# Designing a minibinder against an STIV orfB116 family protein

An exposed β-strand poses a double chemical problem. Its backbone wants hydrogen-bond partners at the right spacing, while the nonpolar side chains around it want shelter from water. A binder has to offer both without burying polar groups that have nothing to pair with.

The target here, an STIV orfB116 family protein from Metallosphaera sp., presents such a strand, flanked by loops and a short helix.

Target sequence: MTTYVSNSFSLGMIPSGGLLSVVPITKDDFCSAITDGKSIIGHPATAQVLTTMCQKEVKVNRQAVTLQKGDIVVVAQVLTRLDEGKVLSAEEVKQLVEQGKLTFMKVTLL

Starting binder, 87 residues: GKIVVLLFKDGTVKIFTEASKAEEAIAKSHKELSAMLVIPAGKIPVEPGEQEMTLEEFLEMLEEQDSEDARAIREMLENVVEELKNQ

Co-folded model of the target and the binder:
């Protein structure tokens, strides 16, 4: 079982298909998963926002993965445009979460 | 291709034959989803595009297929539904 940390869920992760559970999770649940999770986030601005939010390093590590049964993907969905070159403050990131512009889910391949 | 079946908490099922449409729906509706099932095209007969039905209607359609694939899919879905009832 591997836990991945991603900025999107892609059907390319399950090329043979499967059954997946989908559960909304809190910011705190997402941030807890980063500790042992494997980042597959490829966008530096997103990684920076999540690092600021969680006060834990979220690495940029663009990687195509194929999920195995029991694998988990914690997904942070940024529903607003992140300006290139702008580093958001902790308060600005908090506002994105409170406004529903940054949301989180846990996807498990059963 | 693939068929994507989204199971919603309210018992609604949405079926997509286009991956981009399914991914858009997942992103927009994730708080209302319980599960998703992704199947290779051809495993079950579905109309192109997007369909909506109840979970019971979907399970009945699978039972009518009388195939090993349809039985396996139905069993997986019934187990997920049973877990959701116990939440």
């Amino acid at each position: 079982m591997t836990t991945y940390v991603s900025n999107s869920f892609s059907l390319g992760m399950i090329p043979s298909g499967g059954l997946l559970s989908v559960v909304p999770i809190t910011k705190d649940d997402f941030c807890s998963a980063i500790t042992d999770g494997k980042s597959i986030i490829g966008h530096p601005a997103t990684a920076q926002v999540l690092t600021t939010m969680c006060q834990k390093e979220v690495k940029v590590n663009r990687q195509a993965v194929t999920l195995q049964k029991g694998d988990i993907v914690v997904v942070a969905q940024v529903l607003t445009r992140l300006d290139e070159g702008k580093v958001l403050s902790a308060e600005e990131v908090k506002q994105l979460v409170e406004q529903g512009k940054l949301t989180f889910m846990k996807v498990t391949l059963l | 291709g693939k068929i994507v079946v989204l199971l919603f908490k309210d018992g609604t099922v949405k079926i997509f034959t286009e991956a981009s449409k399914a991914e858009e729906a997942i992103a927009k509706s994730h708080k209302e989803l319980s599960a998703m099932l992704v199947i290779p095209a051809g495993k079950i007969p579905v109309e192109p595009g997007e369909q909506e039905m109840t979970l019971e209607e979907f399970l009945e359609m699978l039972e009518e297929q009388d195939s090993e694939d349809a039985r396996a899919i139905r069993e997986m879905l019934e187990n997920v539904v049973e877990e959701l009832k116990n939440q």

The binder's third strand pairs with the target's Gly18, Leu20 and Val22, and its first helix reaches the target's Leu11 and Met105. All structures are computed, and each outcome reflects a prediction, not a measured affinity. Every design is made from the best design so far and compared with it. Replacements are always in the binder.

## A35P

The binder's Ala35, in the pairing strand, only grazes the target's Leu20, Ser21 and Val22. Proline here is predicted to destabilize the complex greatly.

Pro35 rests against the target's Leu19, but the binder's Leu33 loses the target's Val22, and its Lys2 stops hydrogen bonding to the target's Ile14. Proline has no backbone NH and a restricted geometry, so it probably distorts the strand.

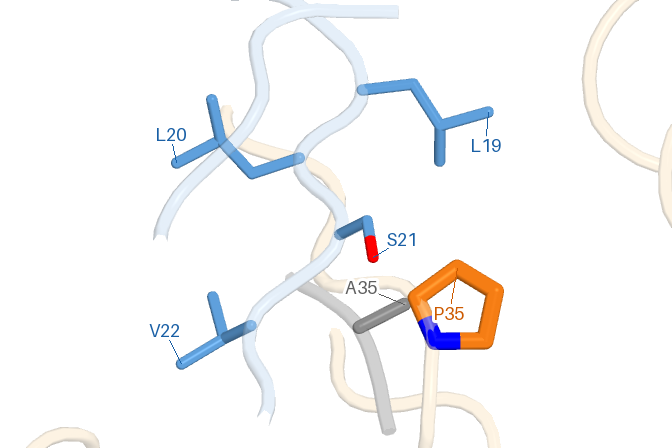
A35P beside the target's Leu19 to Val22, with the old side chain in gray, the new one in orange and target residues in blue. The close-ups each come from a single predicted structure, whose polar contacts are dashed; the discussion ignores those that don't recur across predictions.

## K2G and L33V

Lys2, in the binder's first strand, hydrogen bonds to the backbone of the target's Leu11 and Ile14 and lies against its Pro15. The binder's loop residue Leu33 touches the target's Val22. With both replaced, predicted affinity is about the same, and the pair is not kept.

Gly2 makes no lasting contact, while Val33 still reaches Val22. The binder's Ile26 and His30 pick up the target's Met105 and Pro24, respectively, which may offset the lost lysine.

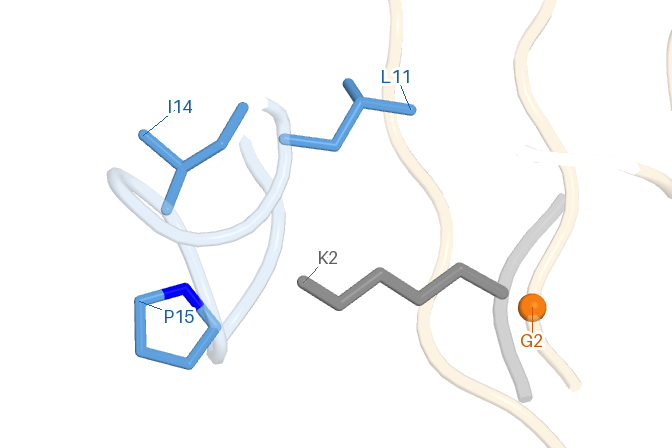
K2G with the target's Leu11, Ile14 and Pro15.

## V38K

Val38, in the pairing strand, nestles against the target's Ile14 and Gly17 and bonds backbone to backbone with its Gly18. With lysine, computed binding goes down sharply.

The model no longer places the binder reliably. A long, charged side chain likely suits this snug, nonpolar spot poorly.

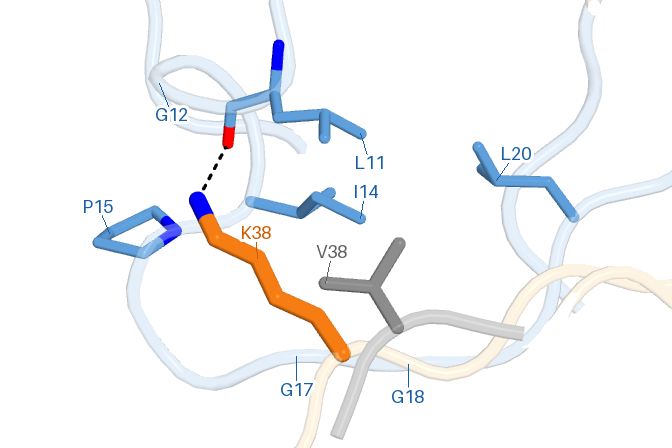
V38K among the target's Leu11, Ile14, Gly17 and Gly18.

## L33K and V38W

The binder's Leu33 covers the target's Val22, and its Val38 sits against the target's Ile14 and Gly17. These replacements are expected to hurt badly.

No dependable bound structure emerges. Tryptophan may be too large for the valine's space, and lysine puts a charge near a nonpolar contact, but their effects cannot be separated.

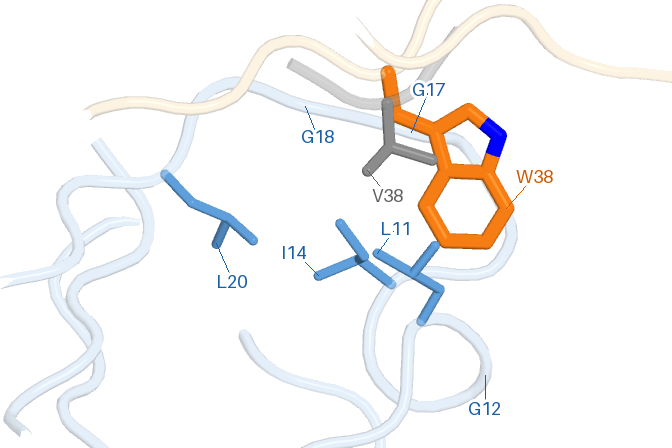
V38W near the target's Ile14, Gly17 and Gly18.

## E23Q

Glu23, on the binder's first helix, touches the target's Leu11 and hydrogen bonds to its backbone. Glutamine leaves computed binding essentially level, so Glu23 stays.

Gln23 bonds to the backbone of the target's Phe9 and Leu11 and touches Ser10 and Leu11. The backbone of the binder's Ala27 also bonds to the target's Gln77. Glutamine preserves glutamate's length and an accepting oxygen, which suggests those matter more than the charge.

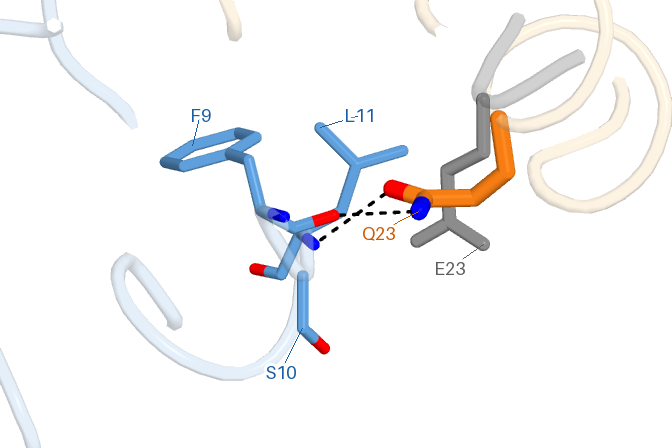
E23Q with the target's Phe9, Ser10 and Leu11.

## L37F

The binder's Leu37 lies across the strand pairing from the target's Leu19 and packs against it. Predicted affinity is far lower with phenylalanine.

The binding mode becomes uncertain. Both side chains are hydrophobic, so the larger, rigid ring may simply not fit.

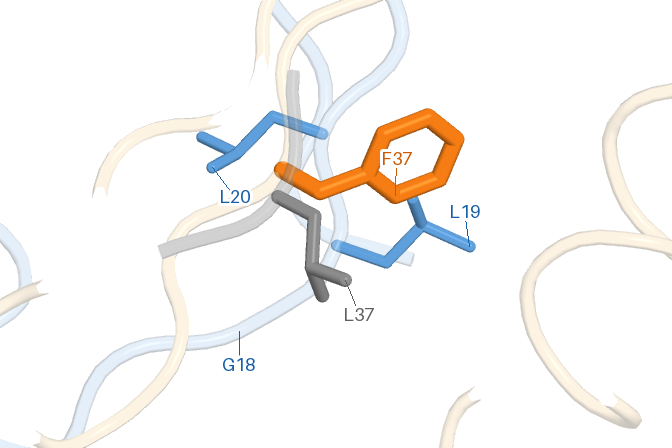
L37F laid onto the earlier design's pose, beside the target's Gly18, Leu19 and Leu20.

## H30S and L37H

His30, on the binder's first helix, touches the target's Met105, and the binder's Leu37 touches the target's Leu19. The pair is predicted to stabilize the complex and becomes the best design so far.

Ser30 keeps the Met105 contact and adds a hydrogen bond to the target's Gln77. His37, with a smaller ring than phenylalanine, still meets Leu19. The new bond is a plausible source of the gain, though neither replacement is tested alone.

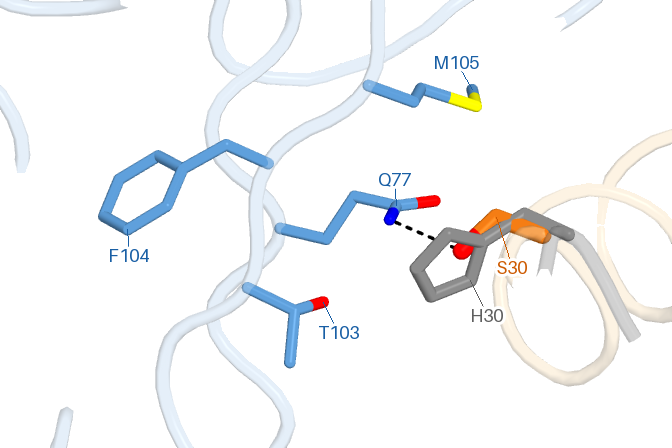
H30S with the target's Gln77, Thr103 and Met105.

## E23K

The binder's Glu23 accepts a hydrogen bond from the backbone of the target's Leu11. Reversing its charge makes computed binding go down steeply.

The prediction settles on no trustworthy arrangement. Unlike glutamate and glutamine, lysine's side chain cannot accept a hydrogen bond, which probably leaves a target backbone NH unpaired.

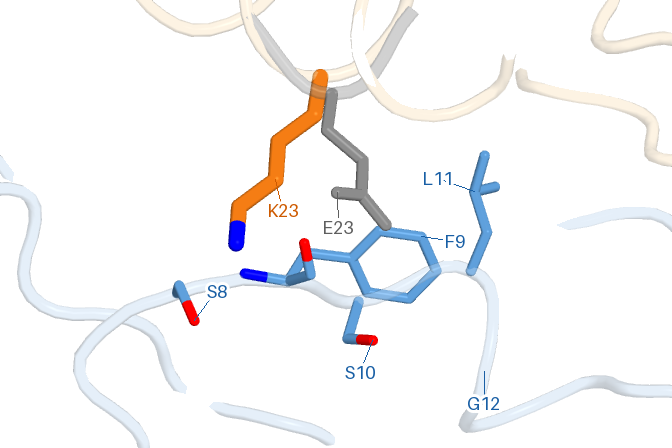
E23K laid onto the earlier design's pose, near the target's Phe9, Ser10 and Leu11.

## A27D and K31M

On the binder's first helix, Ala27 brushes the target's Gln77 and Leu79, and Lys31 leans on its Thr103. Predicted affinity is lower for this pair.

The backbone of Asp27 bonds to Gln77, and Met31 touches the target's Pro24 instead of Thr103. The binder's Ile26 and Val38 lose their contacts with the target's Phe9 and Leu11, respectively. The helix may have shifted, giving up useful nonpolar packing.

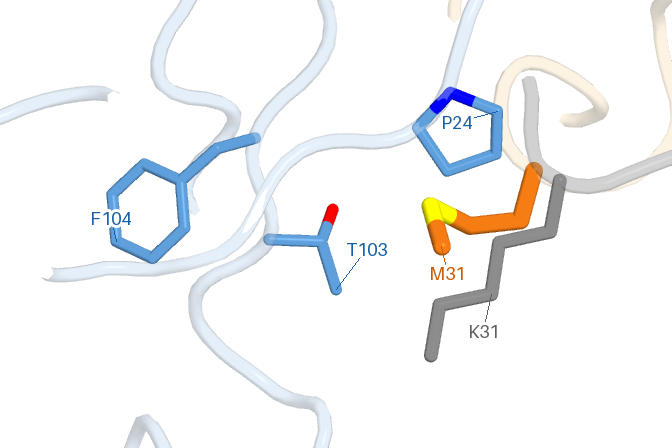
K31M near the target's Pro24, Thr103 and Phe104.

## H37Q

The binder's His37 rests on the target's Leu19. Glutamine is expected to hurt considerably.

The complex cannot be modelled with confidence. A flexible amide may cover Leu19 less well than leucine or histidine's compact ring.

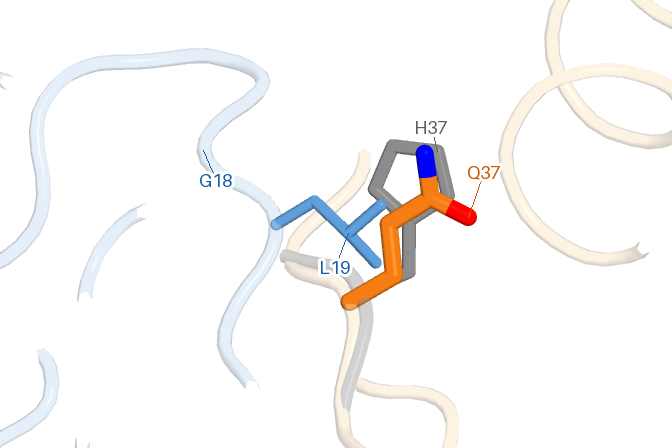
H37Q beside the target's Gly18 and Leu19.

## A19W and E23D

Two residues on the binder's first helix face the target's Leu11: Ala19 just skims it, and Glu23 bonds to its backbone. Replacing both is predicted to destabilize the complex severely.

The binder's position is left in doubt. Aspartate, one carbon shorter, may not reach the backbone, and tryptophan may crowd Leu11. Either could be responsible.

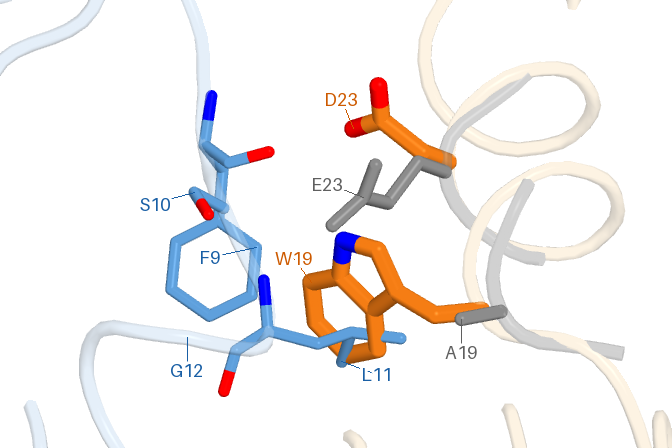
A19W and E23D laid onto the earlier design's pose, with the target's Phe9 to Gly12.

## L33A

Just before the pairing strand, the binder's Leu33 shields the target's Val22. With alanine, predicted affinity is much lower.

No convincing complex is found. Valine maintained this contact in an earlier design, so a lone methyl group is probably too little to cover Val22.

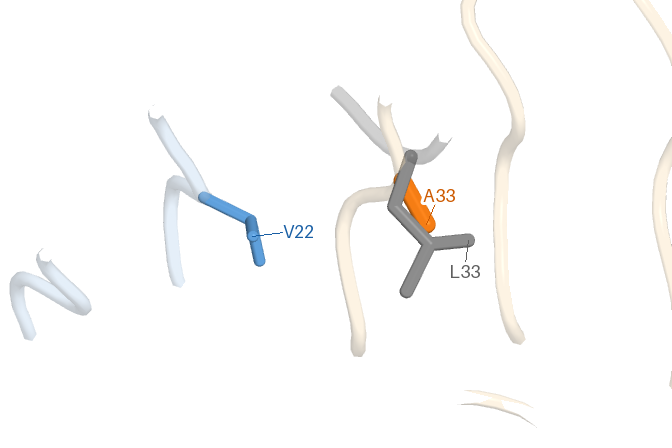
L33A laid onto the earlier design's pose, next to the target's Val22.

## A19Y and P40S

The binder's Ala19 makes slight contact with the target's Leu11, as does its Pro40, in the pairing strand, with the target's Ser16. Computed binding goes down a long way.

The docking is again unreliable. Tyrosine might crowd Leu11, or losing proline might loosen the strand. Such faint original contacts do not settle which.

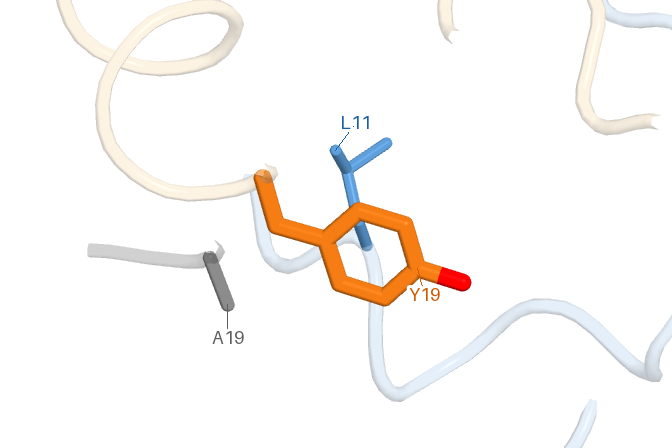
A19Y next to the target's Leu11.

## K9H and H37P

Lys9, in a binder loop, hardly reaches the target's Pro24, while the binder's His37 packs against the target's Leu19. The combination is expected to hurt a great deal.

The model gives no firm placement. Proline within the pairing strand is the likelier cause, given A35P, although K9H could contribute.

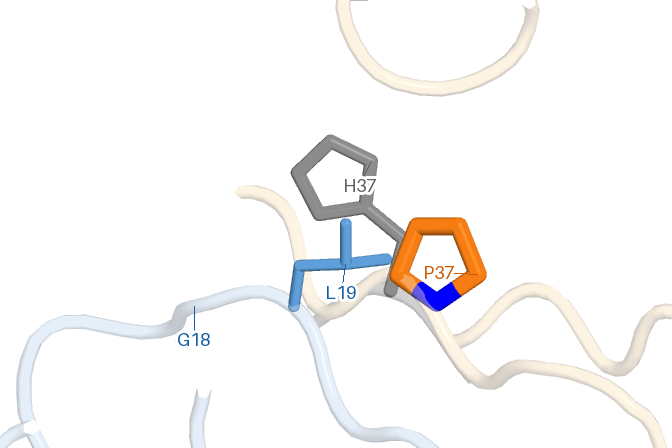
H37P with the target's Gly18 and Leu19.

## K31R and V80A

The binder's Lys31 touches the target's Thr103, and Val80, on the binder's third helix, touches the target's Leu19. Predicted affinity is far lower after these replacements.

The bound geometry is poorly defined. Alanine probably leaves Leu19 less covered, but arginine's bulkier tip could also interfere.

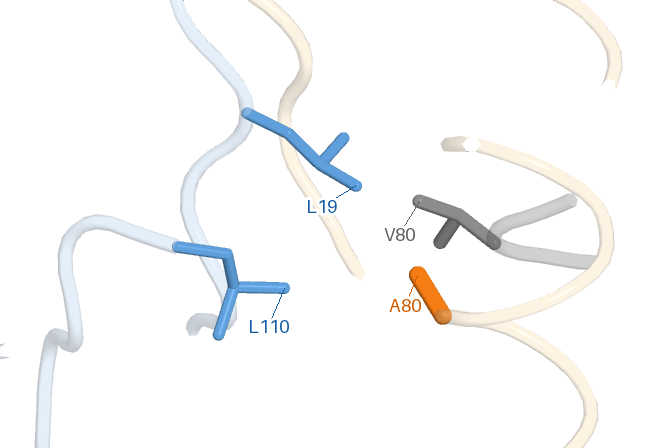
V80A near the target's Leu19 and Leu110.

## S30V and K31T

The binder's Ser30 bonds to the target's Gln77 and touches its Met105, while the binder's Lys31 contacts the target's Thr103. Computed binding goes down.

Val30 touches the target's Val22, Pro24 and Met105, and Thr31 touches Pro24, but the Gln77 bond is gone. The binder's Leu33 and Ser34 let go of Val22, and its Ile26 leaves the target's Phe9. The added nonpolar contact seems to come at the expense of strand pairing.

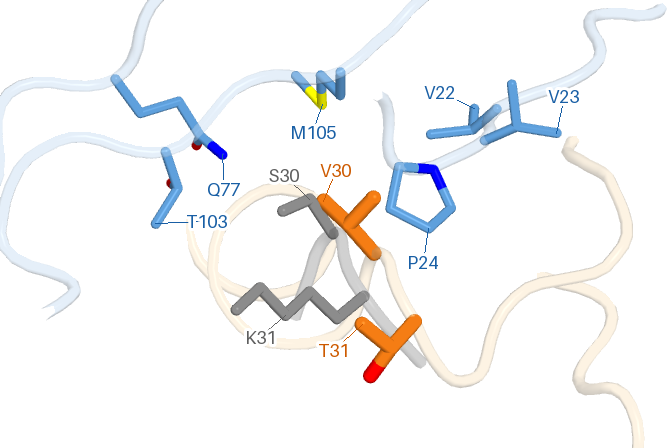
S30V and K31T with the target's Val22, Pro24, Gln77, Thr103 and Met105.

## S34H

Ser34 opens the binder's pairing strand, its backbone hydrogen bonded to that of the target's Val22. Histidine is expected to help, and this becomes the best design so far.

His34 makes the same backbone bond and nothing new, so the contacts do not explain the gain.

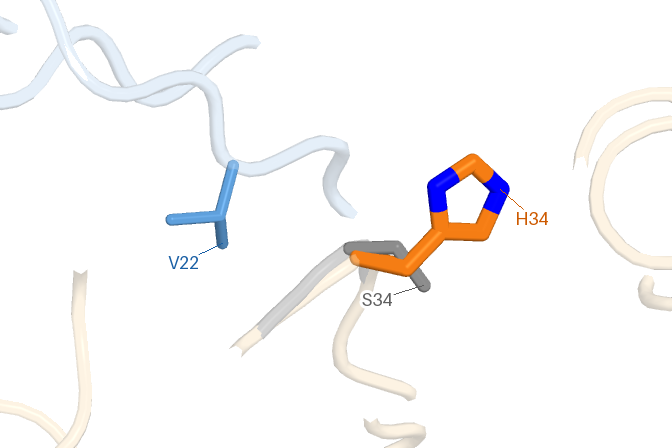
S34H beside the target's Val22.

## D10N and M36I

Asp10, in a binder loop, has no stable contact with the target. The binder's Met36 touches the target's Phe9, Leu20, Val22 and Val107 and pairs with the Leu20 backbone. Predicted affinity is higher, and both replacements are carried forward.

Asn10 also stays clear of the target. Ile36 keeps Leu20, Val22 and the backbone bond but gives up Phe9 and Val107, and the binder's Val38 loses the target's Leu11. Isoleucine's β-branching favors strands and may steady the pairing, though removing the charge of Asp10 could matter too.

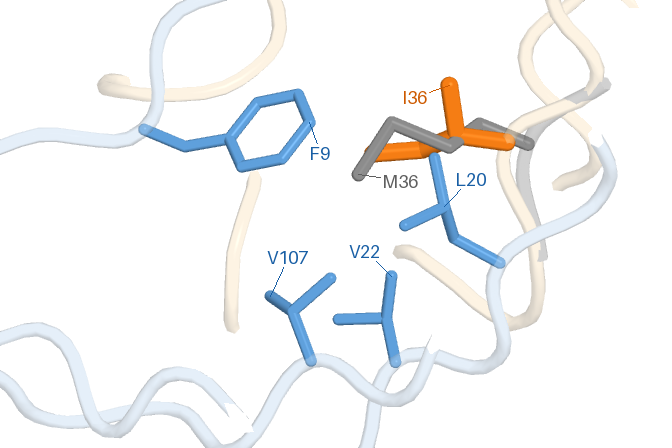
M36I among the target's Phe9, Leu20, Val22 and Val107.

## K28Y and I39V

Neither Lys28, on the binder's first helix, nor Ile39, in its pairing strand, touches the target consistently. Computed binding hardly moves, and neither replacement is kept.

Tyr28 reaches the target's Leu79, while Val39 remains out of contact. The added packing may be too peripheral to matter.

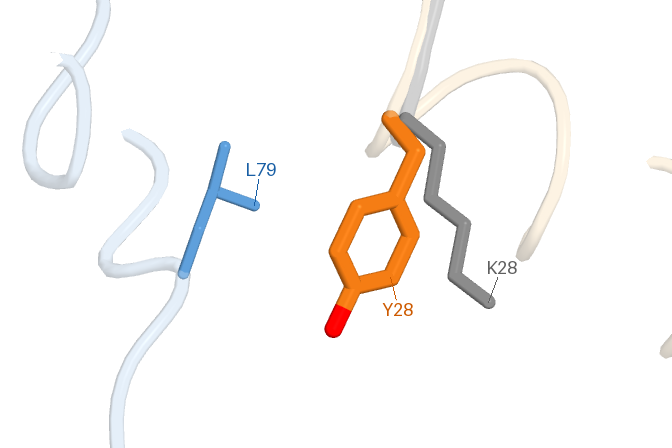
K28Y near the target's Leu79.

## What this target wants from a binder

The best design overall carries D10N, H30S, S34H, M36I and L37H. Its predicted affinity is far higher than the starting binder's, and its interface is modelled with confidence.

Final binder: GKIVVLLFKNGTVKIFTEASKAEEAIAKSSKELHAIHVIPAGKIPVEPGEQEMTLEEFLEMLEEQDSEDARAIREMLENVVEELKNQ

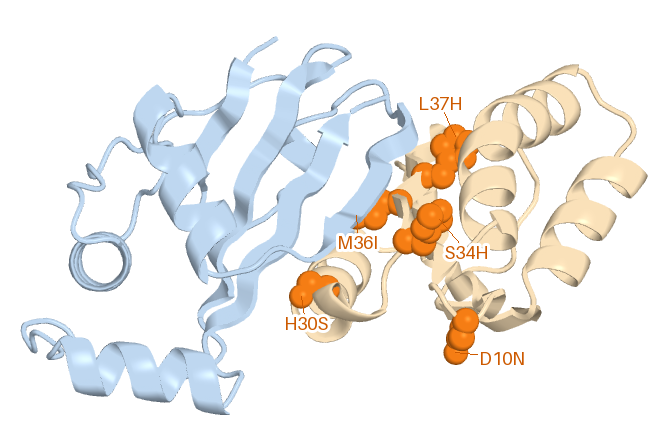
The final complex, with the target in pale blue, the binder in pale orange and side chains that differ from the start as orange spheres.

The predictions favor an unbroken strand in which the binder's His34, Ile36 and Val38 pair with the backbone of the target's Val22, Leu20 and Gly18. Histidine is preferred to serine at binder position 34, isoleucine or methionine suits 36, and a small nonpolar valine suits 38. Position 37 accepts leucine or histidine against the target's Leu19, which the binder's Val80 also covers. Position 33 appears to need a nonpolar side chain larger than alanine over the target's Val22.

On the binder's first helix, the predictions favor glutamate or glutamine at 23 to meet the target's Leu11 backbone. The best design also has Ile26 on the target's Phe9, a small polar Ser30 bonded to its Gln77, and Lys31 against its Thr103.

The changes to avoid are proline at binder position 35, phenylalanine or glutamine at 37, lysine at 23 or 38, and alanine at 33. Proline at 37, large aromatics at 19 or 38, alanine at 80 and replacements of Lys31 are also suspect, though they appear only alongside other changes. Across these designs, extra contacts alone do not reliably raise predicted affinity, and keeping the strand pairing intact seems to matter more.